Mutations in a nanobody designed against an FAD-dependent oxidoreductase

The target is an FAD-dependent oxidoreductase from Bacillaceae, possibly a single domain of it: MYDVAIIGGGPAGASAALFTSKANKKTILFDHGKSITSKAWVENHYGVDSIKGPELLKKGQEQAEKFGTEIVNDEVMEIKDSGGVYTLTTSESSFNAEHIIFATGMSVKLADQFGLSIKDGIEPRVSKIIETDANGHTDMPKVWAAGTVAGVSVHTIITSGDGAKVAIHVVSELNGKRYVDHDILT

The starting nanobody, numbered sequentially along its chain, is: QVQLVESGGGLVQAGGSLRLSCGASGTVSIIVLMGWYRQASGKQRELVASINTFGSAYYADSVKGRFTISRDNAKNTVYLQMNSLKPEDTAVYYCKAMEQLDEFNLIYWGQGTQVTVSS

Modelled complex:
Amino acid sequence: MYDVAIIGGGPAGASAALFTSKANKKTILFDHGKSITSKAWVENHYGVDSIKGPELLKKGQEQAEKFGTEIVNDEVMEIKDSGGVYTLTTSESSFNAEHIIFATGMSVKLADQFGLSIKDGIEPRVSKIIETDANGHTDMPKVWAAGTVAGVSVHTIITSGDGAKVAIHVVSELNGKRYVDHDILT
Amino acid sequence: QVQLVESGGGLVQAGGSLRLSCGASGTVSIIVLMGWYRQASGKQRELVASINTFGSAYYADSVKGRFTISRDNAKNTVYLQMNSLKPEDTAVYYCKAMEQLDEFNLIYWGQGTQVTVSS
């Protein structure tokens, strides 16, 4: 039983996983290697002079793993409501989670299959997105979307930031009060 | 104030084993993450392994398959089982813990224990 299941290992998903695992939430991240970031040369991410997309993806996922994120390198094929929790099914196993974050980038296929509201995107190469409120909440209880799939700008600094923002809201709901992650320089 | 006390270091021949332990005392909240870092002479301190409260562990590539981290949440104690030791593993090993007190993440370090692997 996981507190949070995150679908998609790009910048939004890995950033969300970093925040939820660091907040002491049992976190699972599903990634099957389809992030468009894998083809990028990034020179517009604040604090990083330049980085190849595959290296950025690797660093982000390692960061999340260091705080205890469990990563499954397989595709989530189905999600269903199992009486107050969600069951995620891959080709090899099933997993139960209380909260789900969709961070599936350019694809709404799984979200549409699950029954979330889908609308037209406004980014040039993003035709469909998951409908969310300002905090990333969808029309299903405890189901969220972050990053490109939620209609934010495709830039890695923005999608990673949106992943963090949504994760803070998810953790706040799990805690029953506003969550803040304060690292203190010693 | 949290204090971390390491033990288990020493001198061992290549191929041998050591088990490090580190106990945290003086905690007022949950220790979310515990881990081991090492610093060889003239090098920067590097993460070796970490483990959260759910038992999810991370290992540096250089130690995968040889080292095992484990944790006793009730005792706030972390262990590092080091097998198939190599001279390159020679370093001071430091325990690290992250305590989460309300919204603050507090980092504590042990004083270190020497591990020396002779050929």

All structures and binding effects described here are computed predictions, not measurements.

1. F54I alters CDR2, where the nanobody's Phe54 lies against the target loop Asn24, Lys25 and Lys26. As long as this mutation is present, the nanobody is predicted to bind far more weakly than its parent, the starting design. No reliable complex emerges. A flat ring may cover the aliphatic stems of the lysines in a way that branched isoleucine cannot.

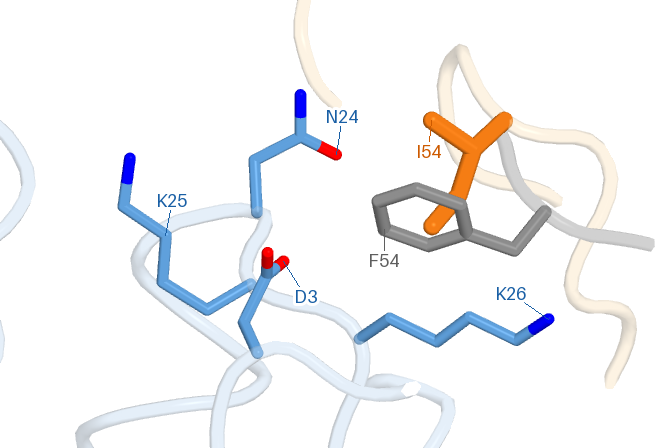
F54I beside target Asn24, Lys25 and Lys26, with the old side chain gray, the new one orange and target residues blue. Throughout, dashed lines are the polar contacts of just the one model drawn; the text follows the consensus of the predictions, so the two can differ.

2. L33S, S56N and L106F come together. In CDR1, Leu33 rests against target Phe67; in CDR2, Ser56 hydrogen-bonds to the backbone of target Gly68; in CDR3, Leu106 grazes target Ile184. Once all three are in the sequence, predicted affinity is lower. Asn56 keeps the bond and Phe106 meets Ile184 more fully, but Ser33 loses touch with the target. Uncovering Phe67 is a plausible cost, though this mutant does not isolate it.

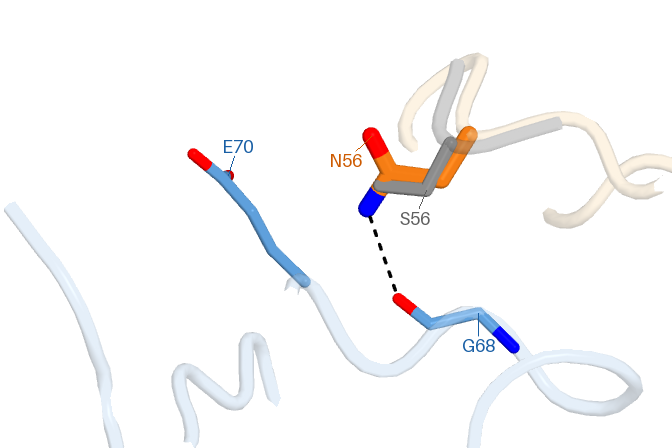
S56N near target Gly68 and Glu70.

3. Y58W enlarges a CDR2 ring that sits against Glu65 and Lys66 of a target helix. The affinity prediction is an improvement over the parent, and this mutant takes its place. Trp58 retains both neighbors and reaches Glu62, a helical turn away. The broader indole probably covers more of the methylene groups of these long side chains while leaving their charged tips in water.

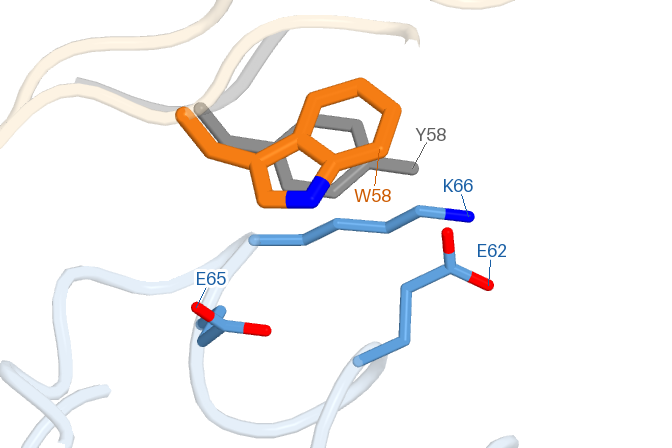
Y58W with target Glu62, Glu65 and Lys66.

4. W58K puts a positive charge in place of the indole spanning target Glu62, Glu65 and Lys66. Relative to the parent, predicted binding deteriorates sharply, and the nanobody cannot be placed with confidence. The glutamates might seem to invite a lysine, but an exposed ion pair is evidently a poor substitute for a broad ring.

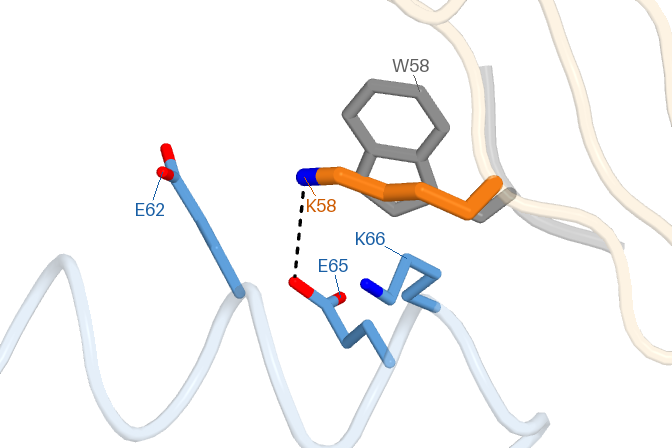
W58K with target Glu62, Glu65 and Lys66.

5. F54Y adds a hydroxyl to the ring beside target residues 24 to 26. N105K replaces a CDR3 asparagine that hydrogen-bonds to target Asp181 and Asp183 and pairs, backbone to backbone, with His182. With both included, the nanobody is expected to fall far short of the parent. Tyr54 bonds to the Lys25 backbone and touches Lys26, but leaves Asn24. Lys105 keeps the backbone pairing, forms a salt bridge with Asp181, bonds to Tyr179 and touches Lys22, but gives up Asp183. The nanobody's Gln100 also loses a bond to the target's Lys22 backbone. The new polar contacts apparently fail to repay these losses.

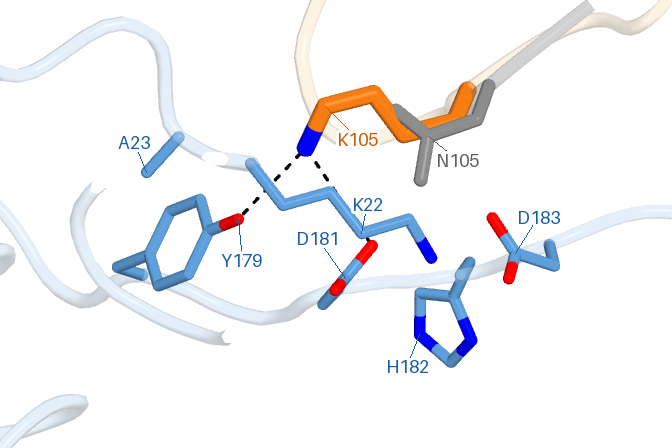
N105K among target Lys22, Tyr179, Asp181, His182 and Asp183.

6. L33V shortens the side chain on target Phe67, W58R replaces the indole on the helix, and E103D shortens a CDR3 glutamate that touches target Val180 and pairs with the His182 backbone. Once these are made, computed affinity is far lower, with no dependable binding geometry. The result of W58K makes Arg58 a suspect, but the other mutations may contribute.

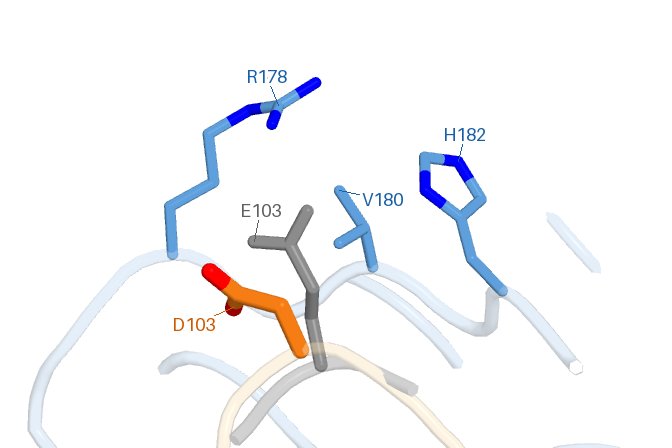
E103D near target Arg178, Val180 and His182.

7. F54L removes the ring from the target's Asn24 loop, while E103Y and F104W add bulk to CDR3. There, Glu103 touches target Val180 and His182, and Phe104 touches His182 and Ile184. The prediction is a steep decline from the parent, without a credible complex. Losing the ring at 54 could suffice, as with F54I, so little can be said about the CDR3 mutations.

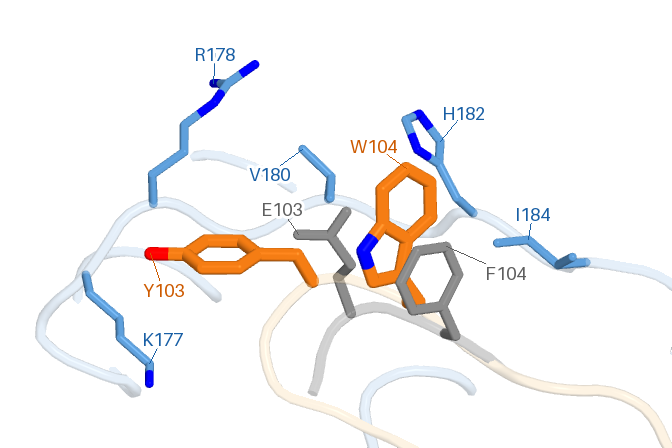
E103Y and F104W near target Val180, His182 and Ile184.

8. L106W and I107H alter adjacent CDR3 residues: Leu106 contacts target Ile184, whereas Ile107 has no consistent partner. For this mutant, predicted binding improves, and both mutations pass into the new parent. Trp106 lies against Ile184, His107 hydrogen-bonds to Asp183, and the nanobody's Asn105 fits more closely against that same aspartate. A larger nonpolar surface and an added polar partner both suit this end of the target, although their shares cannot be separated.

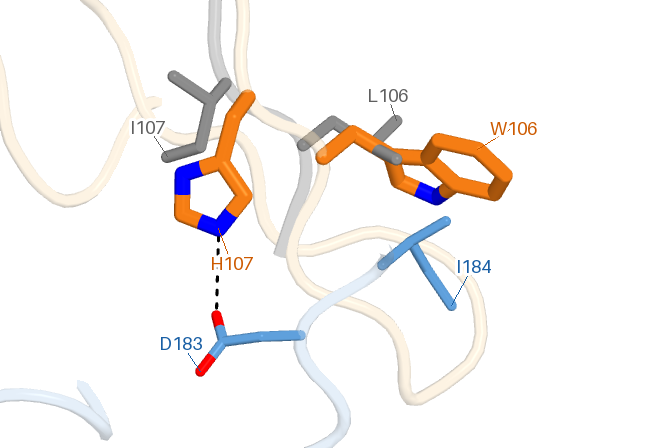
L106W and I107H with target Asp183 and Ile184.

9. S50L replaces a CDR2 serine that hydrogen-bonds to the backbone of target Lys66, and F54M replaces the ring on target residues 24 to 26. As long as it carries both, the nanobody is predicted to underperform the parent badly. Leu50 touches Lys66 but has no hydroxyl for the bond, and Met54 reaches only Lys26. The bond from Gln100 to the target's Lys22 backbone also disappears. Either mutation could explain the weakening.

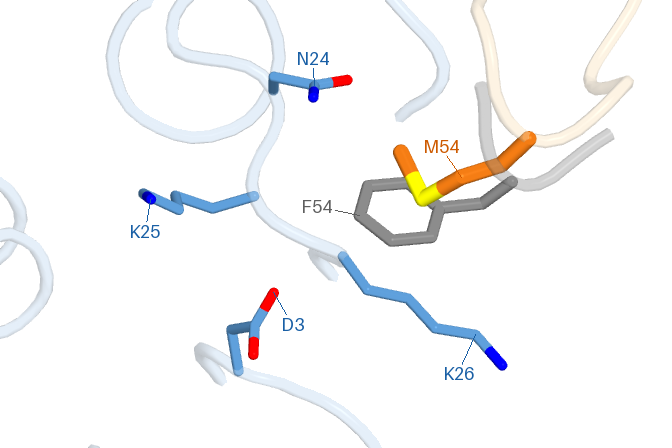
F54M beside target Asn24, Lys25 and Lys26.

10. L33I moves the branch point of the side chain resting on target Phe67. With isoleucine in place, predicted affinity is essentially unchanged, and the parent is kept. Ile33 still meets Phe67, which suggests that hydrophobic bulk matters more here than exact shape.

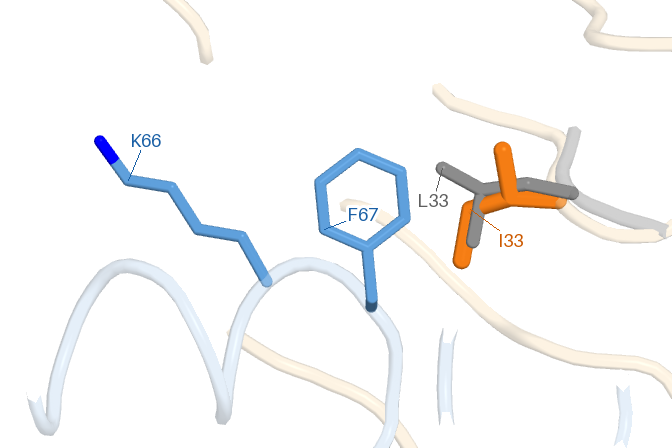
L33I near target Lys66 and Phe67.

11. W58Y restores tyrosine on the target helix at Glu62, Glu65 and Lys66, and E103V replaces a glutamate now touching target His182. The computed affinity declines from that of the parent. Tyr58 contacts the same helix residues and even hydrogen-bonds to Glu62, while Val103 sits against Val180. The result agrees with the earlier preference for tryptophan, though Val103 may share the cost.

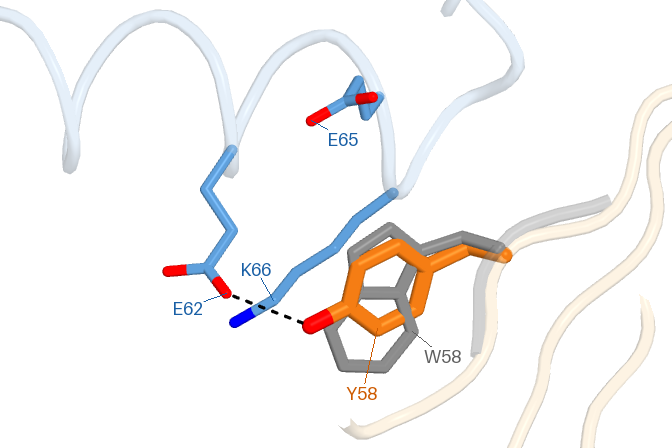
W58Y with target Glu62, Glu65 and Lys66.

12. S50R puts a long, charged side chain where serine bonds to the backbone of target Lys66. Relative to the parent, modelled binding deteriorates greatly. Arg50 also bonds to that backbone and adds contact with Phe67, so the contacts alone do not explain the loss. There may be too little room or water here for a guanidinium group.

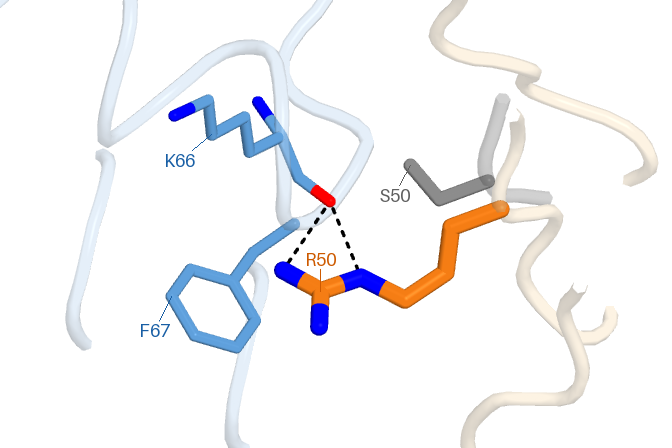
S50R near target Lys66 and Phe67.

13. F104W enlarges the ring against target His182 and Ile184, and N105A removes the amide that bonds to target Asp181 and Asp183. With this pair included, the nanobody is expected to bind much less well than the parent. Trp104 keeps the same neighbors, and Ala105 preserves the backbone pairing with His182. The bonds to both aspartates vanish, however, as does that from Gln100 to the target's Lys22 backbone. The missing amide is the likelier cause.

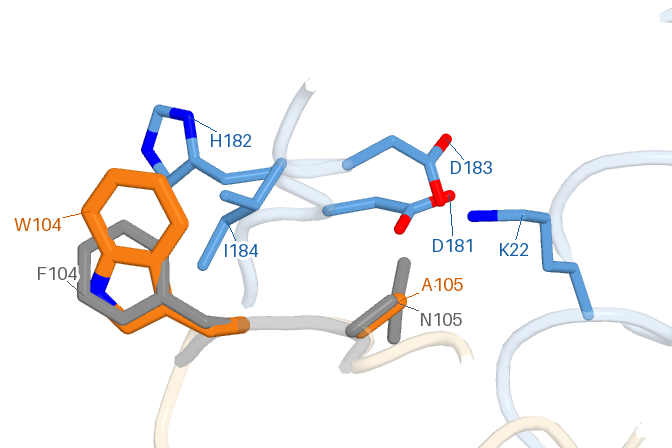
F104W and N105A along target Asp181 to Ile184.

14. N52Y, F54Q and W58E all fall in CDR2. Asn52 only brushes target Phe67 and Gly68, while Phe54 covers the Asn24 loop and Trp58 the helix. Once all three are introduced, predicted affinity is far lower, and no trustworthy complex is found. Trading both established rings for polar chains probably accounts for this and masks any effect of Tyr52.

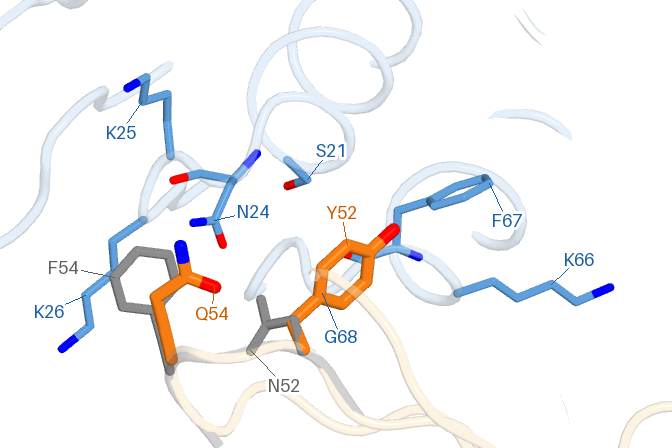
N52Y and F54Q, laid onto the parent's pose, near target Asn24, Lys25, Lys26, Phe67 and Gly68.

15. W58D sets a short acidic side chain in place of the indole on target Glu62, Glu65 and Lys66. The prediction is a large drop from the parent, with the nanobody's placement uncertain. Aspartate offers little surface and may repel the glutamates. Since lysine also does poorly, the loss of the ring is the simpler common explanation.

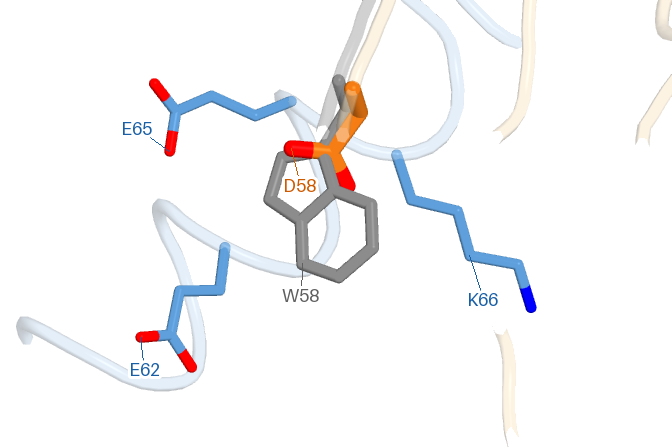
W58D with target Glu62, Glu65 and Lys66.

16. L33I returns, joined by E103D and F104R. In the parent, Leu33 touches target Phe67, Glu103 touches His182, and Phe104 touches His182 and Ile184. Predicted binding improves, and this mutant becomes the parent. Ile33 stays on Phe67, Asp103 only skims Val180 and His182, and Arg104 lies along Ile184. Elsewhere, the nanobody's Asn52 gains a hydrogen bond to the target's Gly68 backbone. L33I alone makes little difference, which points toward the CDR3 pair or the combination. Their direct contacts do not explain the gain, and a subtle reseating of the nanobody is possible.

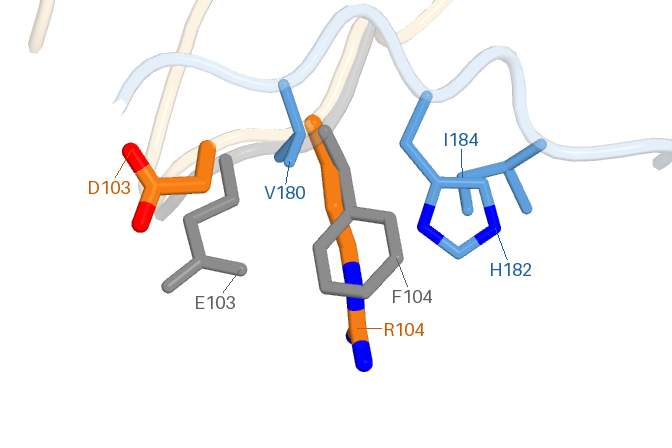
E103D and F104R near target Val180, His182 and Ile184.

17. S56G, W58A and N105A each strip back a side chain. Ser56 now touches target Gly68 and bonds to Glu70, Trp58 spans the helix, and Asn105 bonds to target Asp181 and Asp183. With all three included, the nanobody is predicted to trail the parent by a wide margin. Gly56 loses Glu70, Ala58 reaches only Glu65, and Ala105 loses the aspartate bonds. The nanobody's Asp61 also comes close to target Glu62, a like charge. New backbone bonds, from Ala105 to target Ile184 and from Asn52 to target Phe67, apparently cannot compensate.

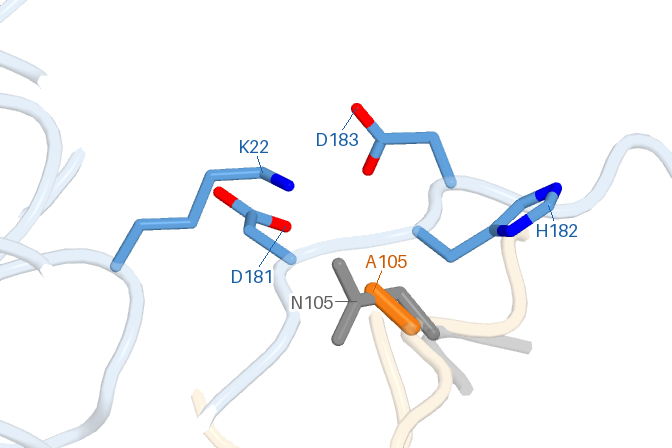
N105A near target Lys22, Asp181, His182 and Asp183.

18. S50E, N52Q and S56R lengthen three small CDR2 residues, which hydrogen-bond respectively to the target's Lys66 backbone, Gly68 backbone and Glu70. Once these are in the sequence, computed affinity is far lower. Glu50 scarcely reaches Lys66, Gln52 bonds to target Asn24 instead, and Arg56 lies against Gly68 and Glu70 without a salt bridge. Longer chains probably overshoot partners that the short ones meet directly.

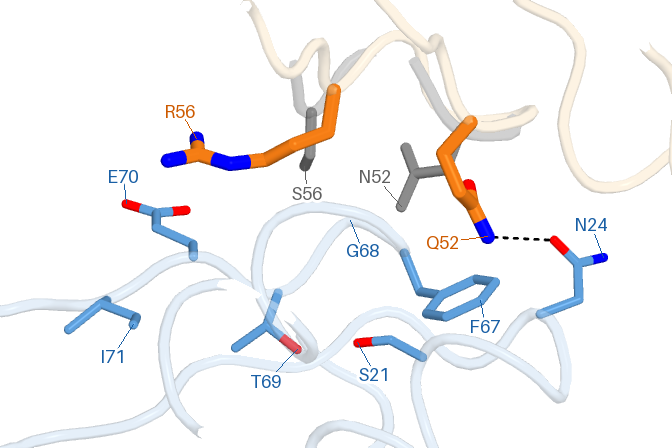
N52Q and S56R near target Asn24, Phe67, Gly68 and Glu70.

The best design is mutant 16, which carries L33I, Y58W, E103D, F104R, L106W and I107H. Its complex is modelled with confidence, and it is predicted to bind far better than the starting nanobody.

Its sequence is: QVQLVESGGGLVQAGGSLRLSCGASGTVSIIVIMGWYRQASGKQRELVASINTFGSAWYADSVKGRFTISRDNAKNTVYLQMNSLKPEDTAVYYCKAMEQLDDRNWHYWGQGTQVTVSS

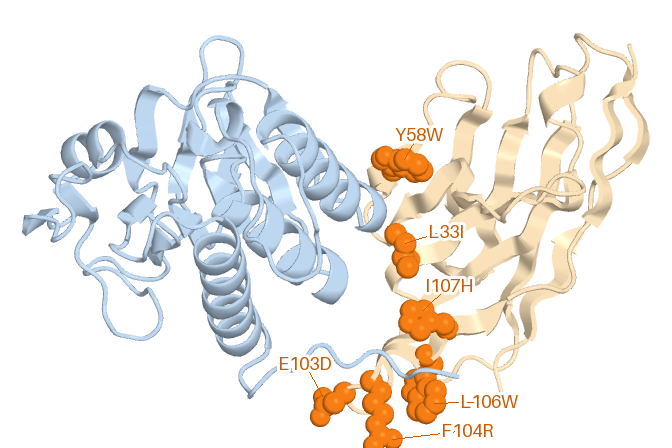
The final complex, with the target pale blue, the nanobody pale orange and side chains that differ from the start as orange spheres.

Against this target, the predictions favor two aromatic anchors in CDR2: Phe54 over the target's Asn24 to Lys26 loop, and Trp58 across its Glu62, Glu65 and Lys66. Although these patches are rich in charge, they appear to want flat surface. Around the anchors, short polar residues are favored, with Ser50 and Asn52 bonding to the target backbone, Thr53 to Asn24 and Ser56 to Glu70. Leucine or isoleucine at 33 suits target Phe67. The nanobody's Val32, Leu47 and Met98 add contact with target Asn24, Lys66 and Lys22, respectively, but remain untested.

In CDR3, the predictions favor Asn105, which pairs with the target's His182 backbone and bonds to Asp181 and Asp183. Trp106 on target Ile184 and His107 on Asp183 are favored as a pair, and positions 103 and 104 accommodate aspartate and arginine. The changes to avoid are losing either anchor ring, placing a charge at 58 and enlarging Ser50. Replacing Asn105 or shrinking residue 33 also looks unfavorable, although those changes are seen only alongside other mutations.